An arginine flanked by a serine and a lysine marked one end of the site, and a largely hydrophobic patch marked the other. The target was an NAD(P)-binding domain-containing protein from leotiomyceta, and the binder a three-helix miniprotein of 66 residues. Nothing was measured at the bench: structures and outcomes alike were computed.

Target sequence: MAHQIKNVALAGATGSLGSCILQALVKTGRFNVTLLSRKAINNVPSGVTVQVVDFESVSALTTALEGQDALIDATSAPDPSLAIRLIDAAVAAGVYRLIPPEFSADPSNTKTRSLAAFQGKVKTLEHIQKLADDGKITWTAICNHAFLDWGLRTKFLAIDLENRKISYLNDGNTAFPHTTLASVATAVANVLSKPEETKNRTCYIFNRQMTQRELANLAKKALGDGGWEEEDLDMNQVFDEAMAKLQAGQVSFEVIRDIVRYSVSSQEYVRRFGNADNELLGVGALGDEELVALVKEIAGEKTAA

Starting binder: PLTEEMYDFASSVAYFLKENGVKFDPGDPDFKEFVRSLIKFFSPNDDDPDDPESVQEMLDYFEKLK

Backbone model:
């Protein structure tokens, strides 16, 4: 008899992805959702339980996870220590399915995984894979590559809608998968509804595989052609400077961002998803008109001050 | 008050500093300024000035992570 997942714990529910996951889980009406949090969370959806817990304590996390069928780790830290504590606590509590904090680049691409920004994910995935090989837990990772909407909002994709500035990553012609936060959240909910089909593997999803130049052209279509400042970045130079800073102990969001941007700047770091799990997990394609509408929406959220 | 994303990023900074053998001191004024820049990054459209309670909360978290 296949496991049926009903009781779901979610870590990171107040984050950009985690809040979308919470909404998707609640919308199904199928799950009893418990949020694991360092601090009280106000205004949670009806029927959702909050467990305030010390994330540094495996024993406290274990107690909080008793009776849960699944744990979703939507925390965004590259630091593997929290993810490993959550895995160990989930095993000790008898959790059946764990979704680890992947939500990123292709874990099977060893060139990408060798970059410093991804080493924590390597350690985390190896840890849960060993436990799963011993029958201690099951897992499902989601690979969605770029967060399309988050990446436009935060300028992580090097397209600045507010200032009409595009910094091409090399020639901007590397194709990579793009996925909205809502589509990733839908996929997470569907993983839990299809536990046998998703057991002990990475699921690959995307709304659109496209180049930065294609996305930039859609931004120009959405906002008009005028006033764009465009430059080409030498991503080998950007990467070398970021690594020098990291090795000198100068850690910043920009250093990590530049390493991640490097990973989508040449095709040797990014493979196209040939066998996407889109249909299985309810992830739809986005055409040009939908992307134009998304760009307009994001540009309209915060006009210049 | 710090968001969970801010806690996650602070944990990541501490991890990368430790991996490179770099010790950090939350009492150092340069480190305090670095913490302000982290908080500002996660709140880019916030017109509020320096939030000293959030800064101190993050410094306390970094002290715990040492």
């Amino acid at each position: 008899m296949a496991h049926q997942i009903k009781n779901v714990a979610l870590a990171g529910a107040t984050g950009s992805l985690g809040s979308c996951i919470l909404q998707a889980l609640v919308k199904t009406g199928r799950f009893n959702v418990t949020l694991l949090s360092r601090k009280a969370i106000n205004n949670v959806p009806s029927g959702v339980t909050v467990q305030v817990v010390d994330f540094e304590s495996v024993s406290a996390l274990t107690t909080a996870l008793e009776g849960q069928d699944a744990l979703i780790d939507a925390t965004s830290a590259p630091d593997p220590s929290l993810a490993i504590r959550l895995i160990d606590a989930a095993v000790a509590a008898g959790v059946y399915r764990l979704i680890p904090p992947e939500f990123s680049a292709d874990p099977s691409n060893t060139k990408t995984r060798s970059l410093a920004a991804f080493q924590g994910k390597v350690k985390t995935l190896e840890h849960i894979q060993k436990l799963a090989d011993d029958g201690k837990i099951t897992w499902t990772a989601i690979c969605n590559h770029a967060f399309l909407d988050w990446g436009l909002r935060t300028k992580f994709l090097a397209i600045d809608l507010e200032n009409r500035k595009i910094s091409y990553l090399n020639d901007g012609n590397t194709a990579f998968p793009h996925t909205t936060l809502a589509s990733v959240a839908t996929a997470v909910a569907n993983v839990l509804s299809k536990p046998e089909e998703t057991k002990n593997r990475t699921c690959y999803i995307f709304n659109r595989q496209m180049t930065q130049r294609e996305l930039a052209n859609l931004a120009k279509k959405a906002l008009g052609d005028g006033g764009w400042e465009e430059e080409d970045l030498d991503m080998n130079q950007v990467f070398d400077e970021a690594m020098a800073k990291l090795q000198a102990g100068q850690v910043s969001f920009e250093v990590i961002r530049d390493i991640v941007r490097y990973s989508v700047s040449s095709q040797e770091y990014v493979r196209r998803f040939g066998n996407a799990d889109n249909e299985l997990l309810g992830v739809g394609a986005l055409g040009d008109e939908e992307l134009v509408a998304l760009v307009k929406e994001i540009a309209g959220e915060k006009t210049a001050a | 008050p710090l968001t969970e994303e801010m806690y996650d990023f602070a944990s990541s900074v501490a991890y990368f500093l430790k991996e490179n053998g770099v010790k950090f001191d939350p009492g150092d004024p340069d480190f305090k300024e670095f913490v302000r820049s982290l908080i500002k990054f996660f709140s880019p459209n916030d017109d509020d000035p320096d939030d000293p309670e959030s800064v101190q909360e993050m410094l306390d978290y970094f002290e715990k992570l040492k």

The binder's first helix ran from the target's arginine, R38, past D79 to the patch around V251 and F253. Its second helix also met that patch, and its third reached target K39 and E56. Each variant was made from the reference, the best design so far, and compared with it.

The variant with E4Q and Y61W was a poorer predicted binder. Binder E4 had formed a salt bridge with target R38 and a hydrogen bond to its backbone, while Y61, in the third helix, only grazed target R38 and E56. The lost charge may have mattered, but the variant could not be placed reliably.

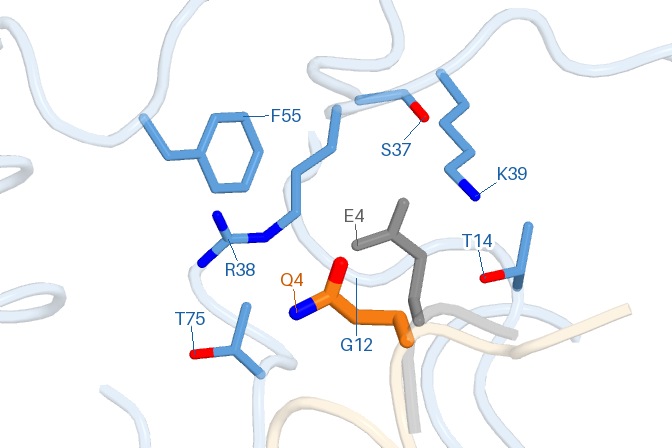
E4Q is shown near target S37, R38 and K39, with the old side chain gray, the new one orange and target residues blue. Each close-up shows one of several predicted models, with close polar atoms joined by dashes; a bond that most other predictions lack is treated as absent in the text.

E5M with F9L reduced predicted binding. In the first helix, E5 had made only marginal contact, whereas F9 lay against target S252 and F253. Leucine might cover an aromatic neighbor less well, though no dependable model showed the new contacts.

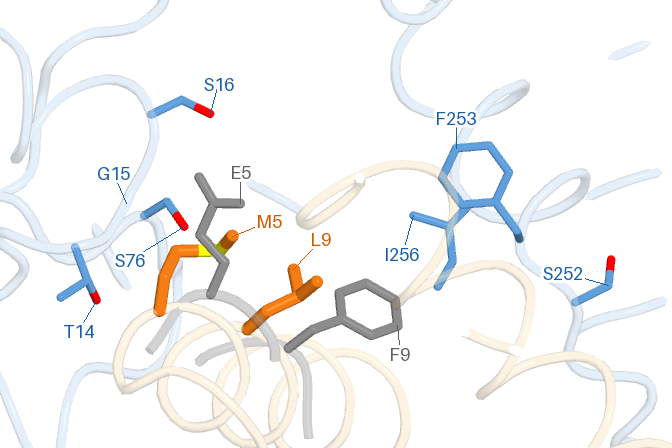
E5M and F9L are shown with target S16, S76, S252 and F253.

Y7W and E57Q together were expected to hurt. Binder Y7 had rested on target R38 and K39, and E57 reached from the third helix to pair with that lysine. The new arrangement was uncertain; either a bulkier ring or a missing charge could have disturbed this basic corner.

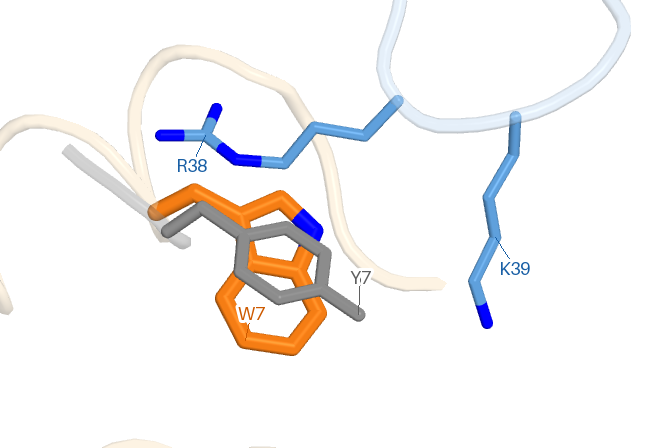
Y7W is shown beside target R38 and K39.

With E4W and V13W, predicted binding was greatly reduced. Binder E4 had paired with target R38, and V13, midway along the first helix, had touched target V251. No clear binding mode emerged, plausibly because tryptophan could neither replace the acid nor fit the valine's space.

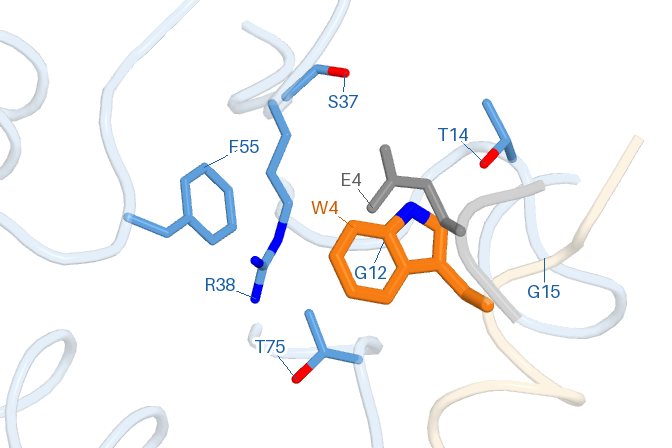
E4W is shown among target T14, S37 and R38.

E5R and Y15E made a much poorer predicted binder. Binder E5 had barely reached the target, but Y15 had lain on target D79 and P80. The edits may have brought like charges together, near target R38 and D79 respectively, although the resulting geometry was unreliable.

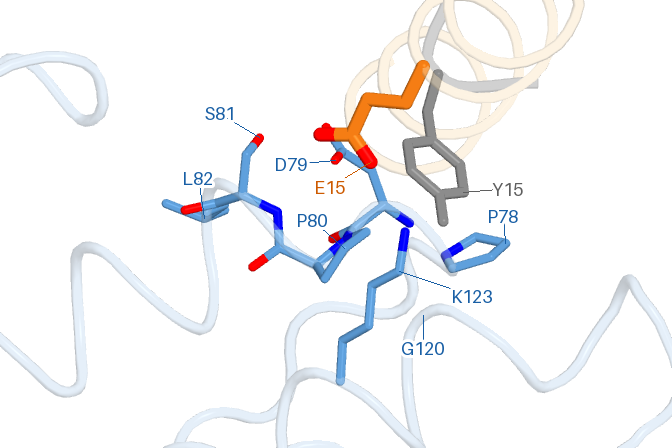
Y15E is shown near target D79 and P80, with the variant laid onto the earlier design's pose.

The pair F41I and E57R was expected to hurt. F41, in the binder's second helix, had contacted target F253, and binder E57 had paired with target K39. Losing a ring and setting arginine opposite lysine were both possible causes, with no trustworthy complex to tell them apart.

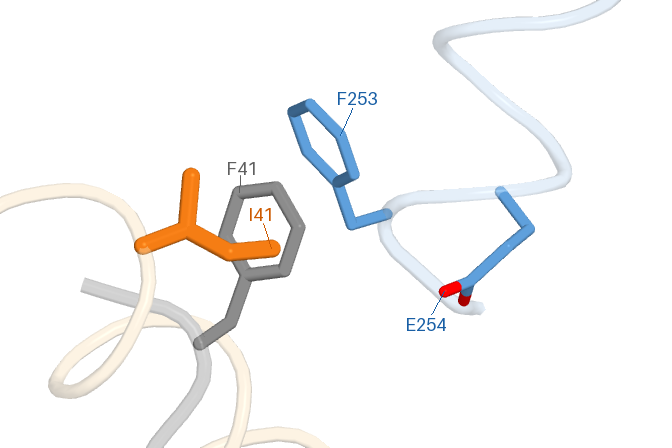
F41I is shown with target F253 and E254.

Y7D with K64N sharply reduced predicted binding. Binder Y7 had covered target R38 and K39, while K64, in the third helix, formed a salt bridge with target D54. The new contacts were unresolved, but an added acid near basic residues apparently did not repay what the two edits removed.

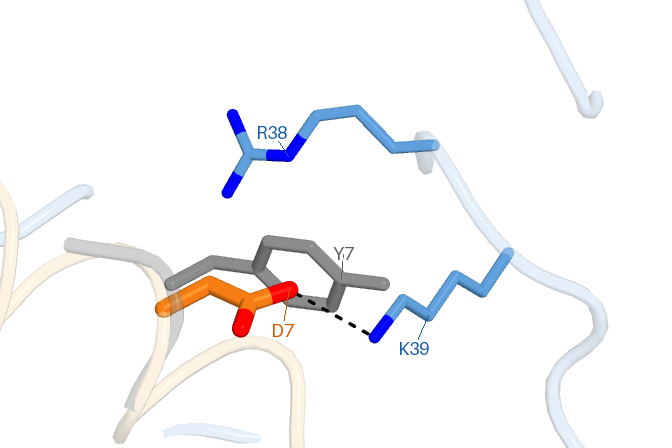
Y7D is shown next to target R38 and K39.

F16L and F34L gave a better predicted binder, which became the reference. In the first helix, F16 had touched target P78, A117, L246, V251 and I256; L16 touched A116 and I256. In the second, L34 preserved the contact with target V251. Binder S11, V22 and L38 gained packing against target D79, Q247 and S252 respectively, while binder D8 lost a hydrogen bond to target S76. The smaller hydrophobic side chains may have let the helices settle differently, though neither edit was tested alone.

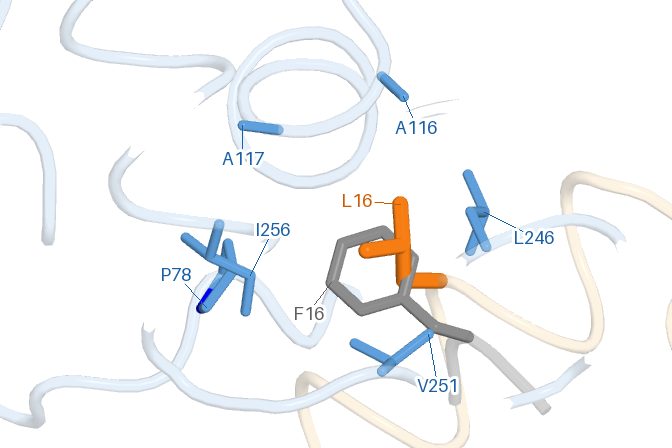
F16L is shown among target P78, A116, L246, V251 and I256.

V13L and E57F were expected to hurt considerably. Binder V13 had sat against target V251, where a longer side chain might crowd, and phenylalanine could not keep the salt bridge from E57 to target K39. The variant found no convincing placement.

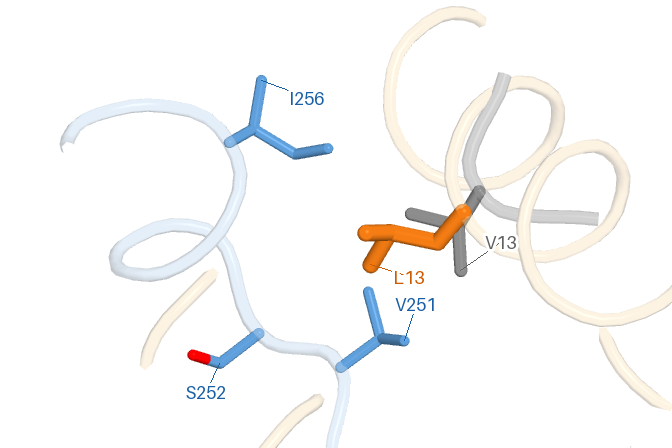
V13L is shown with target V251, S252 and I256.

E4D with E5A left predicted binding essentially unchanged, and the reference stood. The shorter D4 kept the salt bridge to target R38 and traded hydrogen bonds to the target backbone for one to S37. A5 gave up the glutamate's contacts with target G15 and S16, and binder L2 and D8 lost hydrogen bonds too. Keeping the charge pair may have cushioned these losses.

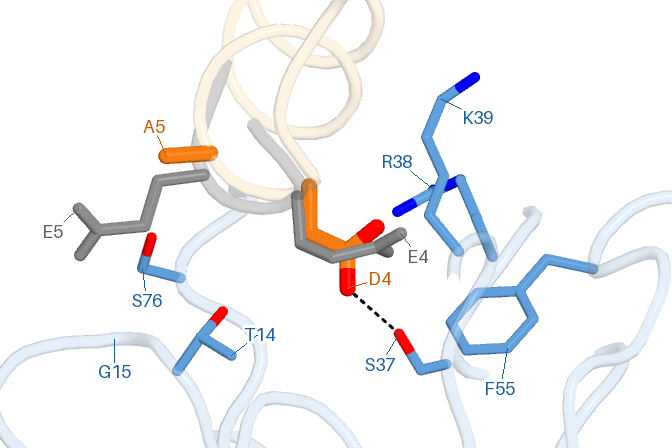
E4D and E5A are shown near target G15, S37, R38 and K39.

Combining V13L with Y15I produced a far poorer predicted binder. Binder V13 had met target V251, and Y15 had spread over target P80, Q119 and G120; their replacements could not be located with confidence. Every variant that enlarged V13 had fared very badly, suggesting a tight space, but each carried another edit.

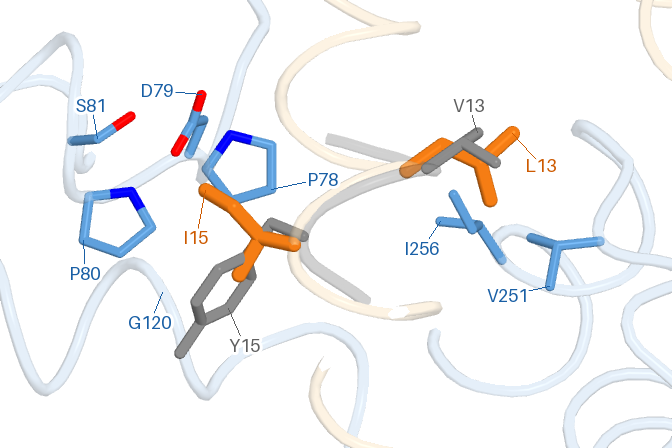
Y15I and V13L are shown near target P80, G120 and V251, with the variant laid onto the earlier design's pose.

After L2E and L16V, predicted binding was much reduced. Binder L2, in the opening loop, had hydrogen-bonded through its backbone to target K39, and L16 had contacted target A116 and I256. Valine is shorter and less favorable in a helix, a possible explanation that the uncertain model could not confirm.

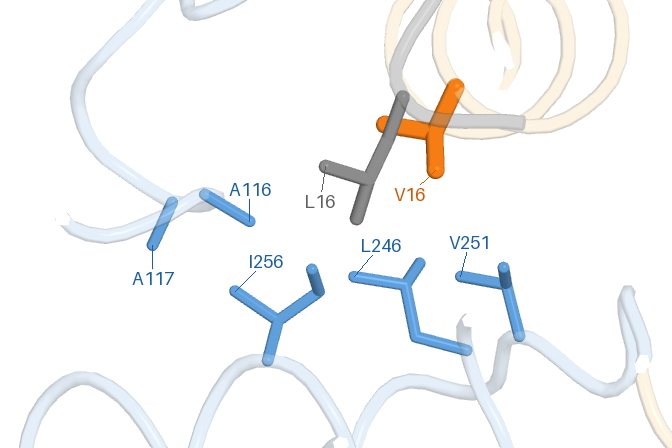
L16V is shown with target A116, L246 and I256.

E4D with L38I improved predicted binding, and both edits were carried forward. D4 again held target R38 by a salt bridge and hydrogen-bonded to S37 instead of the R38 and K39 backbone. In the binder's second helix, I38 lacked the leucine's steady contact with target S252. Binder L2 and L16 also lost touch with target K39 and I256 respectively, so the contacts did not explain the gain.

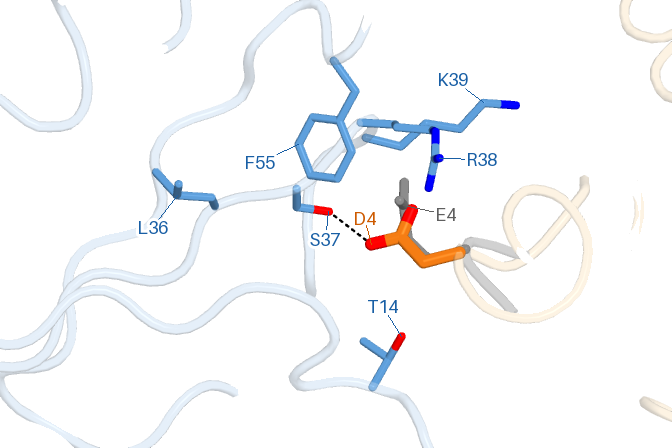
E4D is shown beside target S37, R38 and K39.

S11A and N20H were expected to help, and both entered the reference. Binder A11 still packed against target D79 but lacked the serine's hydrogen bond. At the end of the same helix, H20 stayed on target L246 without the asparagine's hydrogen bond to Q247. These contacts offered no clear reason, although alanine's preference for helices may have contributed.

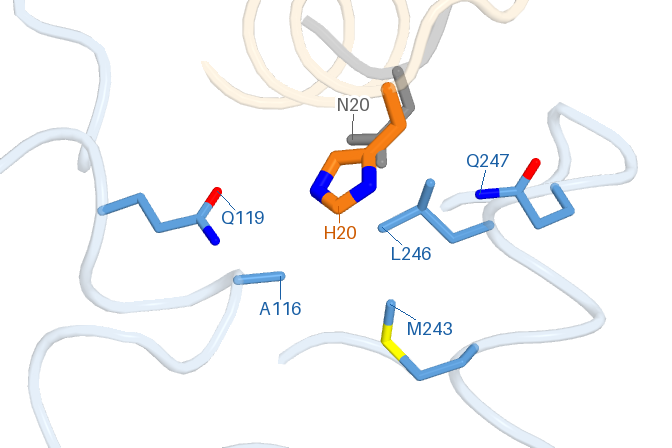
N20H is shown near target M243, L246 and Q247.

The variant bearing E5A and L34D was a much poorer predicted binder. A5 lost the hydrogen bonds that E5 now made to target T14 and the G15 backbone. Binder L34 had packed against target Q250 and S252, whereas D34 touched V251 and hydrogen-bonded to its backbone. New contacts elsewhere, including binder Y15 with target K123, did not compensate. Since E5A had been tolerated earlier alongside E4D, the cost of putting a charge in a hydrophobic patch seemed the likelier cause, though it was not isolated.

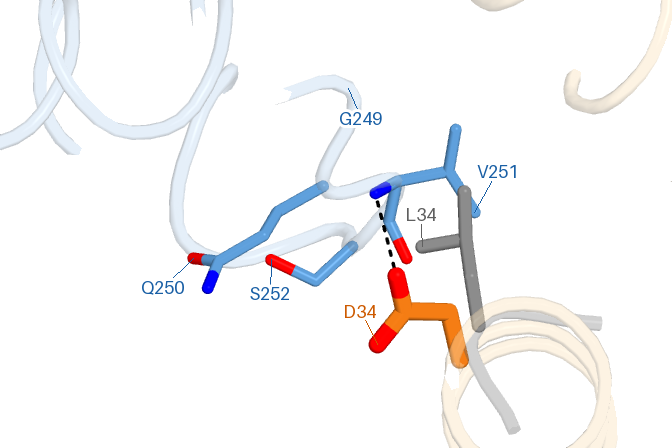
L34D is shown with target Q250, V251 and S252.

The best design overall carried E4D, S11A, F16L, N20H, F34L and L38I. It was a far better predicted binder than the start, with a confidently modelled interface.

Final binder: PLTDEMYDFAASVAYLLKEHGVKFDPGDPDFKELVRSIIKFFSPNDDDPDDPESVQEMLDYFEKLK

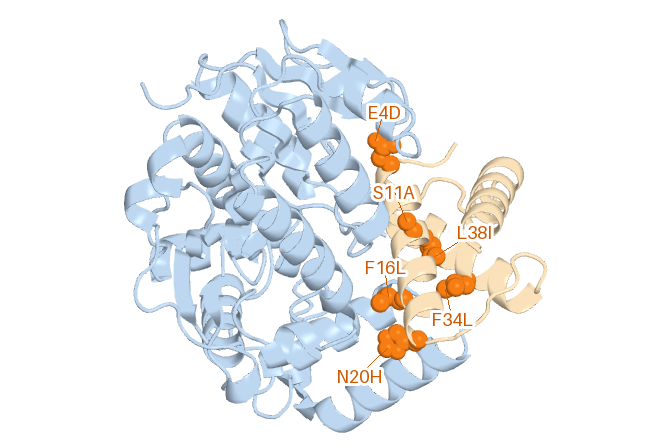
The whole final complex is shown with the target pale blue, the binder pale orange and side chains that differ from the start as orange spheres.

The predictions favored acids facing the target's basic corner: binder D4 and D8 against R38, and binder E57 against K39, with the ring of Y7 alongside. Either aspartate or glutamate served at position 4. In the middle, the favored design set binder A11 against target D79, Y15 over target P80 and G120, and E19 opposite target K123. At the hydrophobic end it kept aromatic F9 and F41 on target F253 and a compact V13 on target V251, with leucines at binder positions 16 and 34 and H20 on target L246.

Because edits came in pairs, advice on any single position remained an inference. Within that limit, the predictions disfavored removing the acid at binder position 4 or 57, replacing the rings at 7, 9, 15 or 41, enlarging 13, shortening 16 to valine, and placing an acid at 34.